The target was a RelE family toxin from a type II toxin-antitoxin system of Enterobacterales, possibly one domain of the full protein. Its site centred on an N-terminal strand, flanked by helices on one side and by further strands on the other.

Target sequence: MKLLFQETKSFEEDLRKLPEKLKEKVINSINEQSLSFAEKQIANSKKIKRLAQSNHCLNSESSLYELKVDLKTRVILSIDDDPLFGQVIFTLYRVVSPKDFQVALKNISEALYQRSKN

Starting sequence of the 86-residue minibinder: PAVEAEVKENGKYYGVYFNVAPEVFEAFHERLRERLEDAEGVRVLVSPPKYQPGAPNIVVVRMKKRSKDFERAKRIAEEVKKEFNN

Backbone model:
Amino acid sequence: MKLLFQETKSFEEDLRKLPEKLKEKVINSINEQSLSFAEKQIANSKKIKRLAQSNHCLNSESSLYELKVDLKTRVILSIDDDPLFGQVIFTLYRVVSPKDFQVALKNISEALYQRSKN
Amino acid sequence: PAVEAEVKENGKYYGVYFNVAPEVFEAFHERLRERLEDAEGVRVLVSPPKYQPGAPNIVVVRMKKRSKDFERAKRIAEEVKKEFNN
Repeated sequence: MKLLFQETKSFEEDLRKLPEKLKEKVINSINEQSLSFAEKQIANSKKIKRLAQSNHCLNSESSLYELKVDLKTRVILSIDDDPLFGQVIFTLYRVVSPKDFQVALKNISEALYQRSKN
Repeated sequence: PAVEAEVKENGKYYGVYFNVAPEVFEAFHERLRERLEDAEGVRVLVSPPKYQPGAPNIVVVRMKKRSKDFERAKRIAEEVKKEFNN
């Protein structure tokens, strides 16, 4: 199964602010968990958890996930099926601390809702 | 060539799949993102995201065929490929 990724500008900005060692840890965690997900289709585990959709504003083809990199570092991402070849697409939205997580999630959800109305 | 392309499509989507030489991968990806930043219904996707030694370096430009920017995005994808193959 081929995996495709998209890094949002916000994700790149968040990553740029991190110490180099933590950047590598985040990238390695994404690579490890995305490969595990693609191989075993495990959506809920110790490190990656599907987030409850607050409304039907997200389309049925995408789900938001929390990836736990460590106690202080979370990634918000979505996982979609690629309509062309059945590939899995990971969209990387944010890297945040747990205290900022709910605000970041709310902002992402609202942005996705506005794009879906078009 | 440093960049090879394959087109794949279905009724709703058109995708240009680029196999990119490692030495130009980051530049090629960033150039496409820059040129396609404002294109509606167009996504630039990669495999892998950054650090997977030995993995194929793939960049995909996926376009909705009904997008007002569809023909422009197709043209840009070809132009950027030519830019990196000279």

At the start, the binder's third strand paired with the target through a backbone hydrogen bond from Val46 to target Phe5. The following loop reached target Ile27 and Asn31, while the binder's first two strands lay against target Pro83, Leu84 and Phe85. All structures and outcomes here came from prediction, not from laboratory measurement. Each round changed binder residues in the best design so far, called the baseline.

Round 1 changed Arg33 to Leu, Leu45 to Tyr and Tyr51 to Asn, and predicted binding was much weaker. The variant had no reliable placement on the target. In the baseline, helical Arg33 formed a salt bridge with target Glu12, Leu45 in the third strand lay against target Leu4, Gln6 and Ile89, and loop residue Tyr51 rested on target Ile27. Losing a charge, adding bulk or removing a ring could each have been responsible.

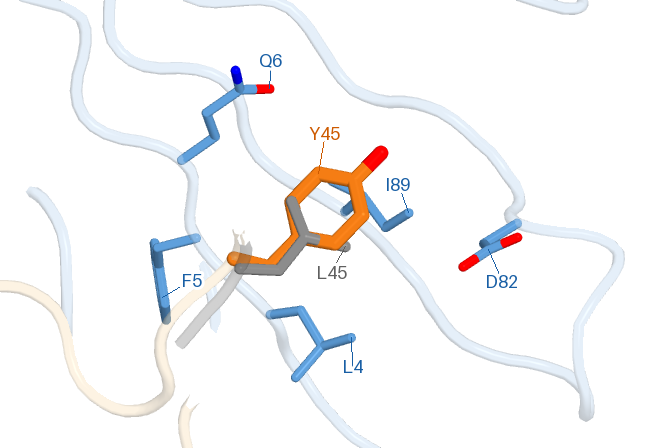
Leu45 to Tyr near target Leu4, Gln6 and Ile89, with the old side chain gray, the new one orange and target residues blue. In every panel, a dashed line is a polar contact in that particular model; the description keeps to bonds found in a majority of the models.

Round 2 changed Asn57 to Leu, which was predicted to be harmless but no help. Neither side chain at this loop position made lasting contact with the target, so the added hydrophobic surface apparently had nothing to cover. The baseline was kept.

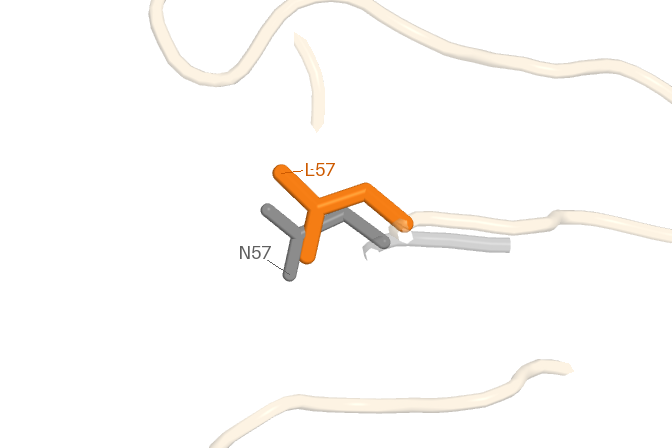
Asn57 to Leu, with no target residue close enough to be drawn.

In round 3, Tyr13 to Lys, Glu30 to Lys and Val44 to Pro were together predicted to diminish binding sharply. No dependable binding arrangement emerged. Tyr13, in the second strand, had covered target Pro83 and Leu84, helical Glu30 had sat near the like-charged target Glu12, and Val44 had only grazed target Phe5 and Gln6. Proline lacks a backbone NH and may have distorted the pairing strand, though the lost aromatic ring was also a plausible cause.

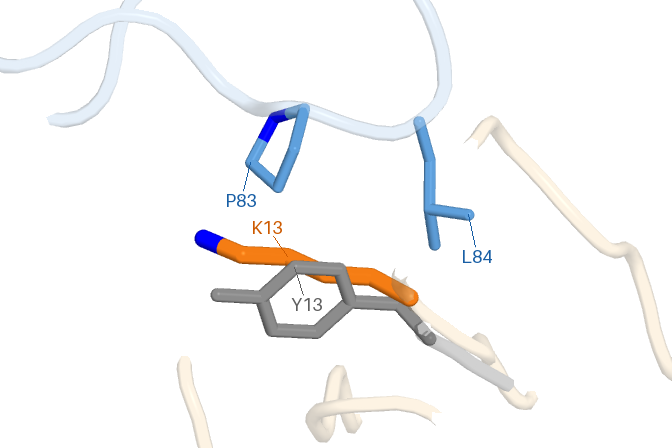
Tyr13 to Lys beside target Pro83 and Leu84, with the variant laid onto the earlier design's pose.

Round 4 changed Lys8 to Phe, and predicted binding was improved. In the first strand, Lys8 had lain against target Phe85 but also close to the positive target Lys2. Phe8 only brushed Phe85, and binder Asn10 lost its packing on target Leu84, so relief of charge repulsion seemed a likelier explanation than better packing. This variant became the baseline.

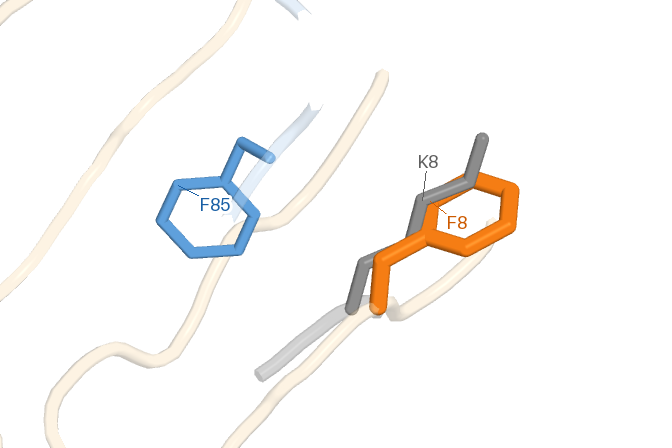
Lys8 to Phe beside target Phe85.

Round 5 changed Gln52 to Asn, with a negative predicted effect. In this baseline, loop residue Gln52 had no persistent target contact, and the shorter Asn only skimmed target Leu3, Asn31 and Leu35. Nearby, binder Ser47 gained a hydrogen bond to the backbone of target Leu3, while binder Pro48 came off target Phe5. A shift in the loop may have been the cost, and the change was dropped.

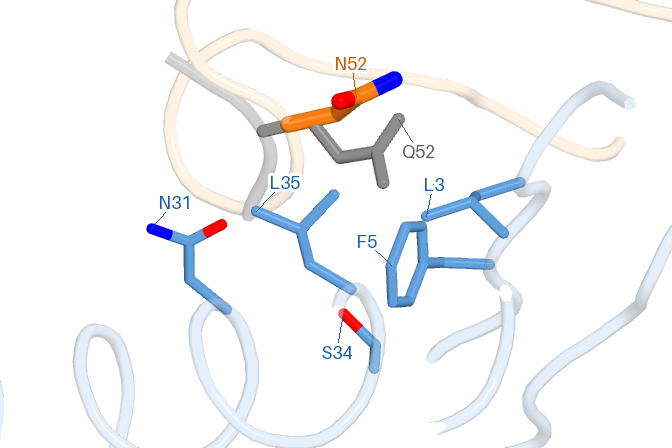
Gln52 to Asn near target Leu3, Phe5, Asn31 and Leu35.

Round 6 combined Val46 to Arg, Pro48 to Asn and Gln52 to Asn, and predicted binding was much stronger. Arg46 kept the backbone hydrogen bond to target Phe5 but lost valine's packing there. Asn48 lay against Phe5 as proline had, Asn52 made only glancing contacts, and binder Asn10 returned to target Leu84. These contacts did not explain so large a gain. Since Asn52 alone had been unfavorable, the benefit probably came from position 46, position 48 or the combination. All three changes entered the baseline.

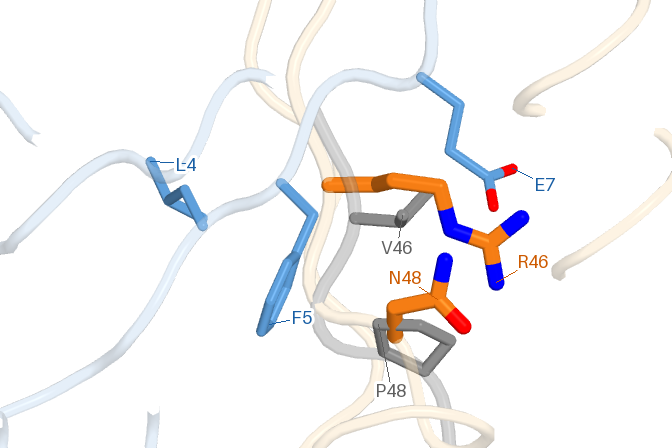
Val46 to Arg and Pro48 to Asn beside target Leu4, Phe5 and Glu7.

Round 7 changed Phe8 to Tyr, Lys50 to Val and Tyr51 to Ala, a set predicted to be very harmful. Tyr8 lay against target Phe85, as Phe8 did in this baseline. Val50 stayed on target Ile27 but could not keep the salt bridge to target Glu7. Tyr51 had by now nestled among target Phe5, Glu7, Ile27, Ile30 and Leu92, hydrogen bonding to Glu7 and, through its backbone, to target Asn31. Alanine merely grazed Asn31. The emptied pocket and missing salt bridge were the likely costs.

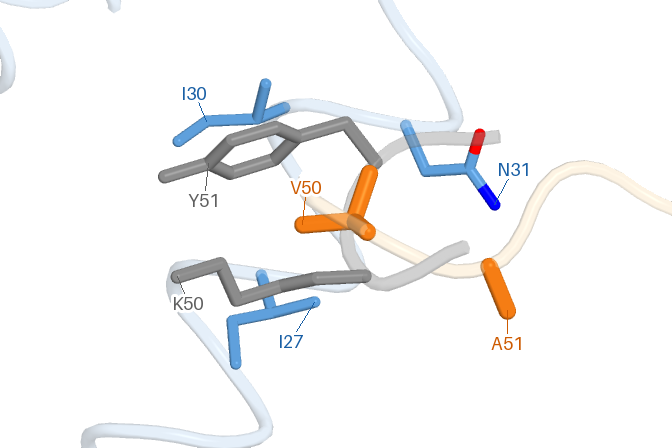
Tyr51 to Ala and Lys50 to Val near target Ile27, Ile30 and Asn31, with the old binder laid onto the new pose.

In round 8, Arg46 became Glu, Ile58 became Pro and Arg62 became Lys, and predicted binding was greatly reduced. The binder shifted on the target, and Glu46 lacked the backbone hydrogen bond to target Phe5. In the fourth strand, Pro58 met target Leu4 where isoleucine had met Lys2. Lys62 kept the salt bridge to target Asp82 but traded target Pro83 and Leu84 for Phe85. Proline may have upset the sheet, or Glu46 may have been repelled by target Glu7.

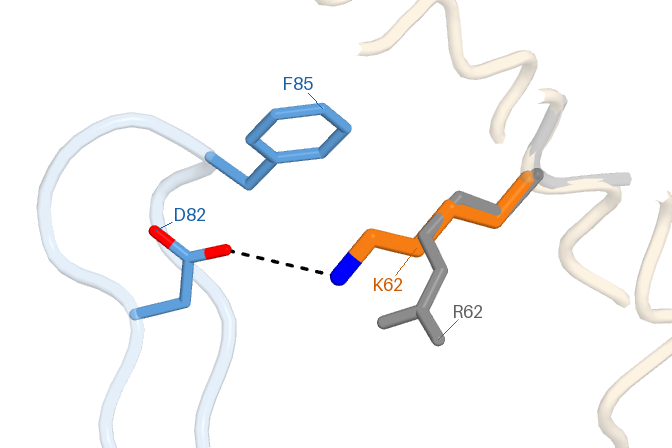
Arg62 to Lys near target Asp82 and Phe85, with the old binder laid onto the new pose.

Round 9 changed Glu37 to Leu, Arg43 to Lys and Ser47 to Arg, and the predicted effect was strongly negative. Loop residue 37 lost its salt bridge to target Lys9. In the third strand, Lys43 kept the charge of arginine but not its hydrogen bonds to target Gln6 and Thr91, suggesting a need for the branched guanidinium group. Unlike the lightly touching serine, Arg47 packed against target Lys2 and Leu4 and bonded to the Leu3 backbone. Neither that nor new salt bridges elsewhere made up the difference.

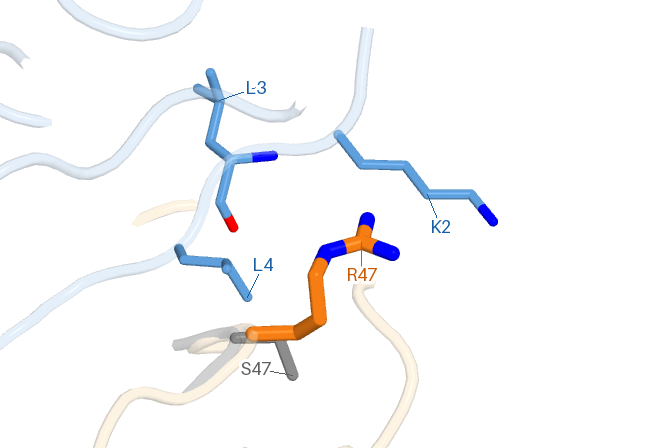
Ser47 to Arg beside target Lys2, Leu3 and Leu4.

Round 10 changed Tyr14 to Glu, Val44 to Leu and Leu45 to Glu, leaving predicted binding essentially unchanged. Strand positions 14 and 44 had little target contact before or after. Glu45 lost target Gln6 but still lay against target Leu4 and Ile89, presumably through its methylene groups. Binder Arg43 gained a salt bridge to target Asp80, while contacts around target Pro83 were lost, so the effects may have cancelled. The baseline stood.

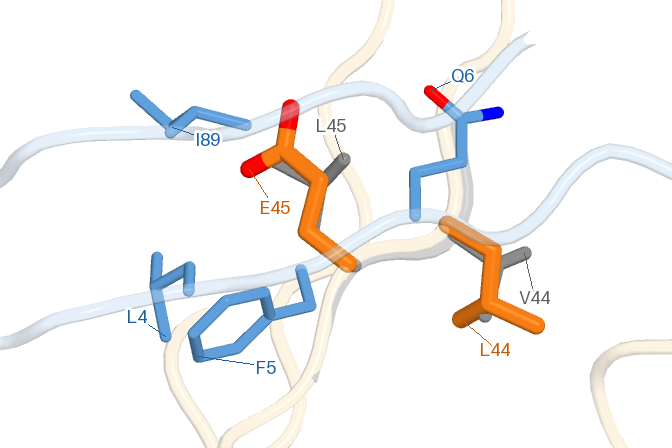
Leu45 to Glu and Val44 to Leu near target Leu4, Phe5, Gln6 and Ile89.

Round 11 changed Glu40 to His and made no real difference to predicted binding. Glutamate in this loop had rested on Asn118, the target's C-terminal residue, and histidine touched it only lightly. The contact probably contributed little, and Glu40 stayed.

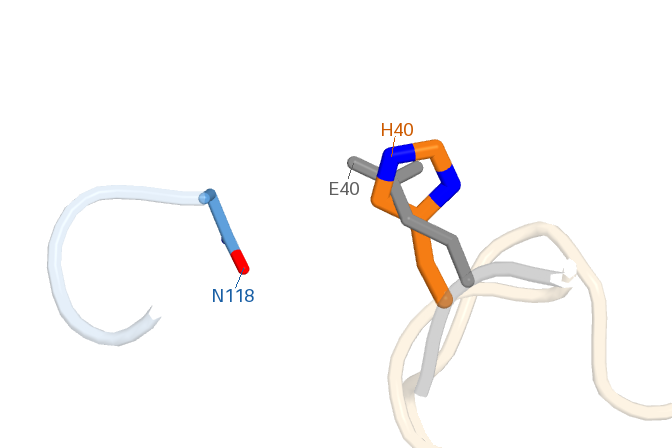
Glu40 to His beside target Asn118.

With Phe8 to Trp, Arg43 to Leu and Val44 to Gln in round 12, predicted binding was far weaker. The binder could not be placed with confidence. Leucine could not supply the hydrogen bonds of Arg43 to target Gln6 and Thr91, which fitted round 9. However, tryptophan may also have been too bulky beside target Phe85, and Val44, though it barely met target Gln6, may have steadied its strand.

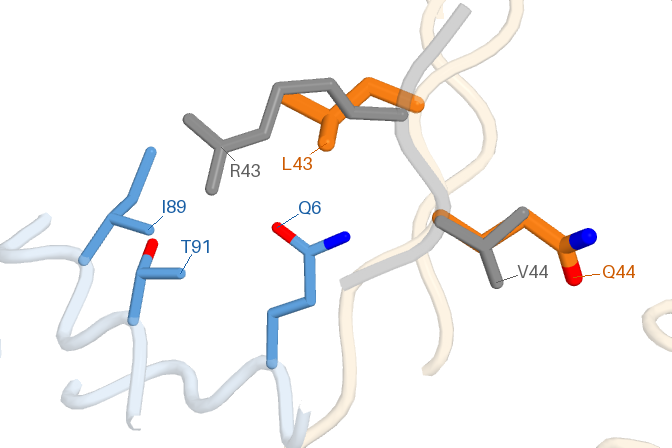
Arg43 to Leu and Val44 to Gln near target Gln6, Ile89 and Thr91.

Round 13 changed Tyr17 to Leu, Leu45 to Phe and Arg46 to Ala, which was predicted to diminish binding substantially. Tyr17, in the second strand, had hydrogen bonded to target Asp82 and covered target Leu84 and Phe85, whereas leucine met only target Lys2. Phe45 had the same neighbors as Leu45, and Ala46 kept the backbone bond to target Phe5. The loss of tyrosine's contacts was the most visible explanation, although crowding at position 45 or loss of the arginine could have contributed.

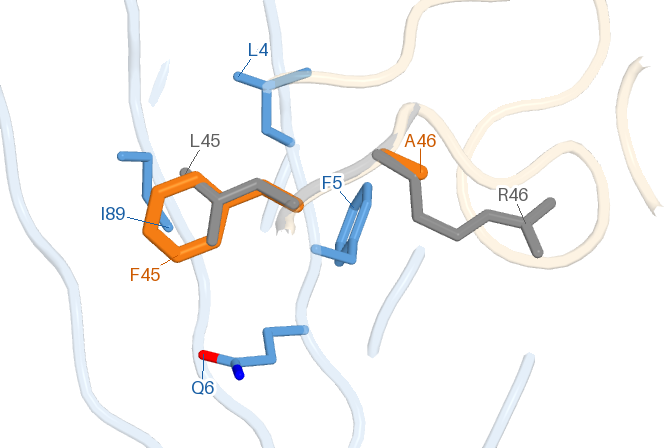
Leu45 to Phe and Arg46 to Ala beside target Leu4, Phe5, Gln6 and Ile89.

Round 14 changed Phe8 back to Lys, Gly15 to Asn and Leu45 to Val, and together these were predicted to boost binding. Lys8 lay on target Phe85 and was again near target Lys2. In the second strand, glycine had only grazed target Leu84, but Asn15 packed against Phe85, as binder Asn10 and Tyr13 now did after leaving target Pro83. Binder Lys12 gained a salt bridge to target Glu61. Val45, well suited to a strand, gave up target Gln6 but kept Leu4 and Ile89. The regrouping around Phe85 may have outweighed the restored repulsion, and this variant became the baseline.

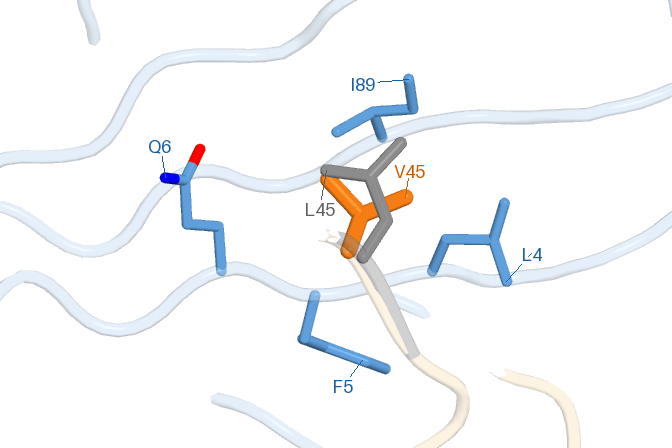
Leu45 to Val beside target Leu4, Phe5, Gln6 and Ile89.

Round 15 changed Asn10 to Asp, Tyr51 to Phe and Asn52 to Gln, a combination predicted to be neutral. Asp10 stayed on target Phe85, and Gln52 settled against target Leu3, which asparagine had only skimmed. Phe51 lost the hydrogen bond to target Glu7 but filled the same pocket and also reached target Phe11. The ring therefore seemed more important than the hydroxyl, although a new bond from binder Asn48 to Glu7 may have compensated. The changes were not kept.

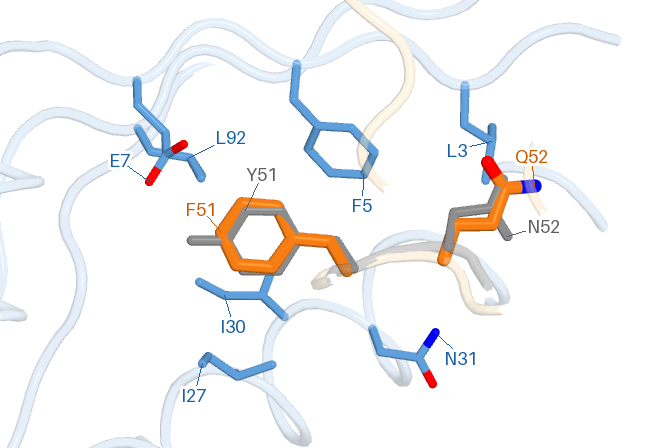
Tyr51 to Phe and Asn52 to Gln among target Leu3, Phe5, Glu7, Ile27, Ile30 and Leu92.

Round 16 changed Lys8 to Met, Val45 to Tyr and Tyr51 to Val, and predicted binding was markedly reduced. Met8 stayed on target Phe85 without the charge conflict. Tyr45 added contact with target Gln6, while binder Arg43 lost its hydrogen bonds to Gln6 and Thr91, perhaps pushed aside by the ring. Val51 touched target Phe5, Asn31 and Leu35 but no longer reached Glu7, Ile27, Ile30 or Leu92. Either disruption could have explained the drop.

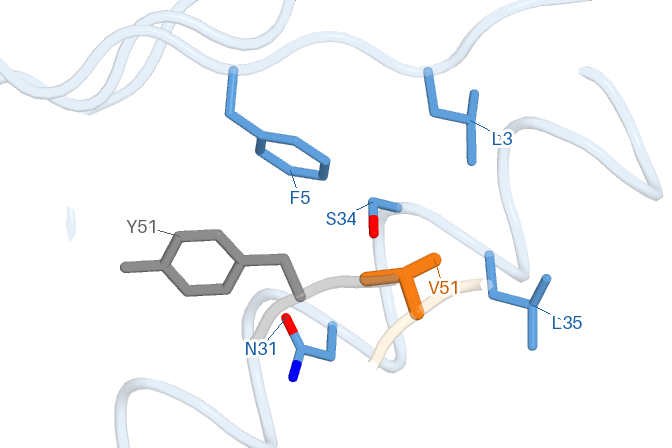
Tyr51 to Val near target Phe5, Asn31 and Leu35, with the old binder laid onto the new pose.

The best design overall came from round 14, with a confidently modelled interface and much stronger predicted binding than the start. It carried Gly15 to Asn, Leu45 to Val, Val46 to Arg, Pro48 to Asn and Gln52 to Asn.

Final sequence: PAVEAEVKENGKYYNVYFNVAPEVFEAFHERLRERLEDAEGVRVVRSNPKYNPGAPNIVVVRMKKRSKDFERAKRIAEEVKKEFNN

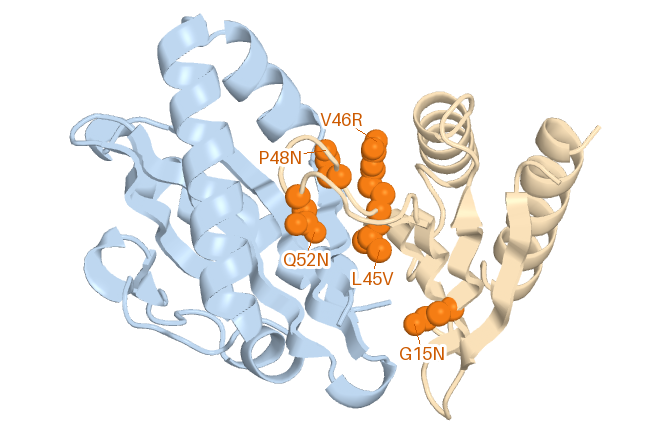
The whole final complex, with the target pale blue, the binder pale orange and side chains that differ from the start as orange spheres.

For this target, the predictions favored a binder strand paired with target Phe5 through the backbone of position 46. Around it, they favored arginine at 43 for target Gln6 and Thr91, a non-aromatic side chain such as valine at 45 over target Leu4 and Ile89, and an aromatic ring at 51 in the pocket by target Ile27, Ile30 and Leu92. Binder Asn10, Tyr13 and Asn15 gathered around target Phe85, and Tyr17 supplied packing and a hydrogen bond, finally to target Gln87. The best design also paired binder Lys12, Arg33, Glu37, Lys50 and Arg62 with target Glu61, Glu12, Lys9, Glu7 and Asp80, respectively.

The predictions disfavored sets that put a ring at 45, removed the ring at 13, 17 or 51, replaced Arg43, or introduced proline into a strand. Each of these came with other changes, so its individual cost remained an inference. Single changes at the peripheral positions 40 and 57 offered no predicted gain.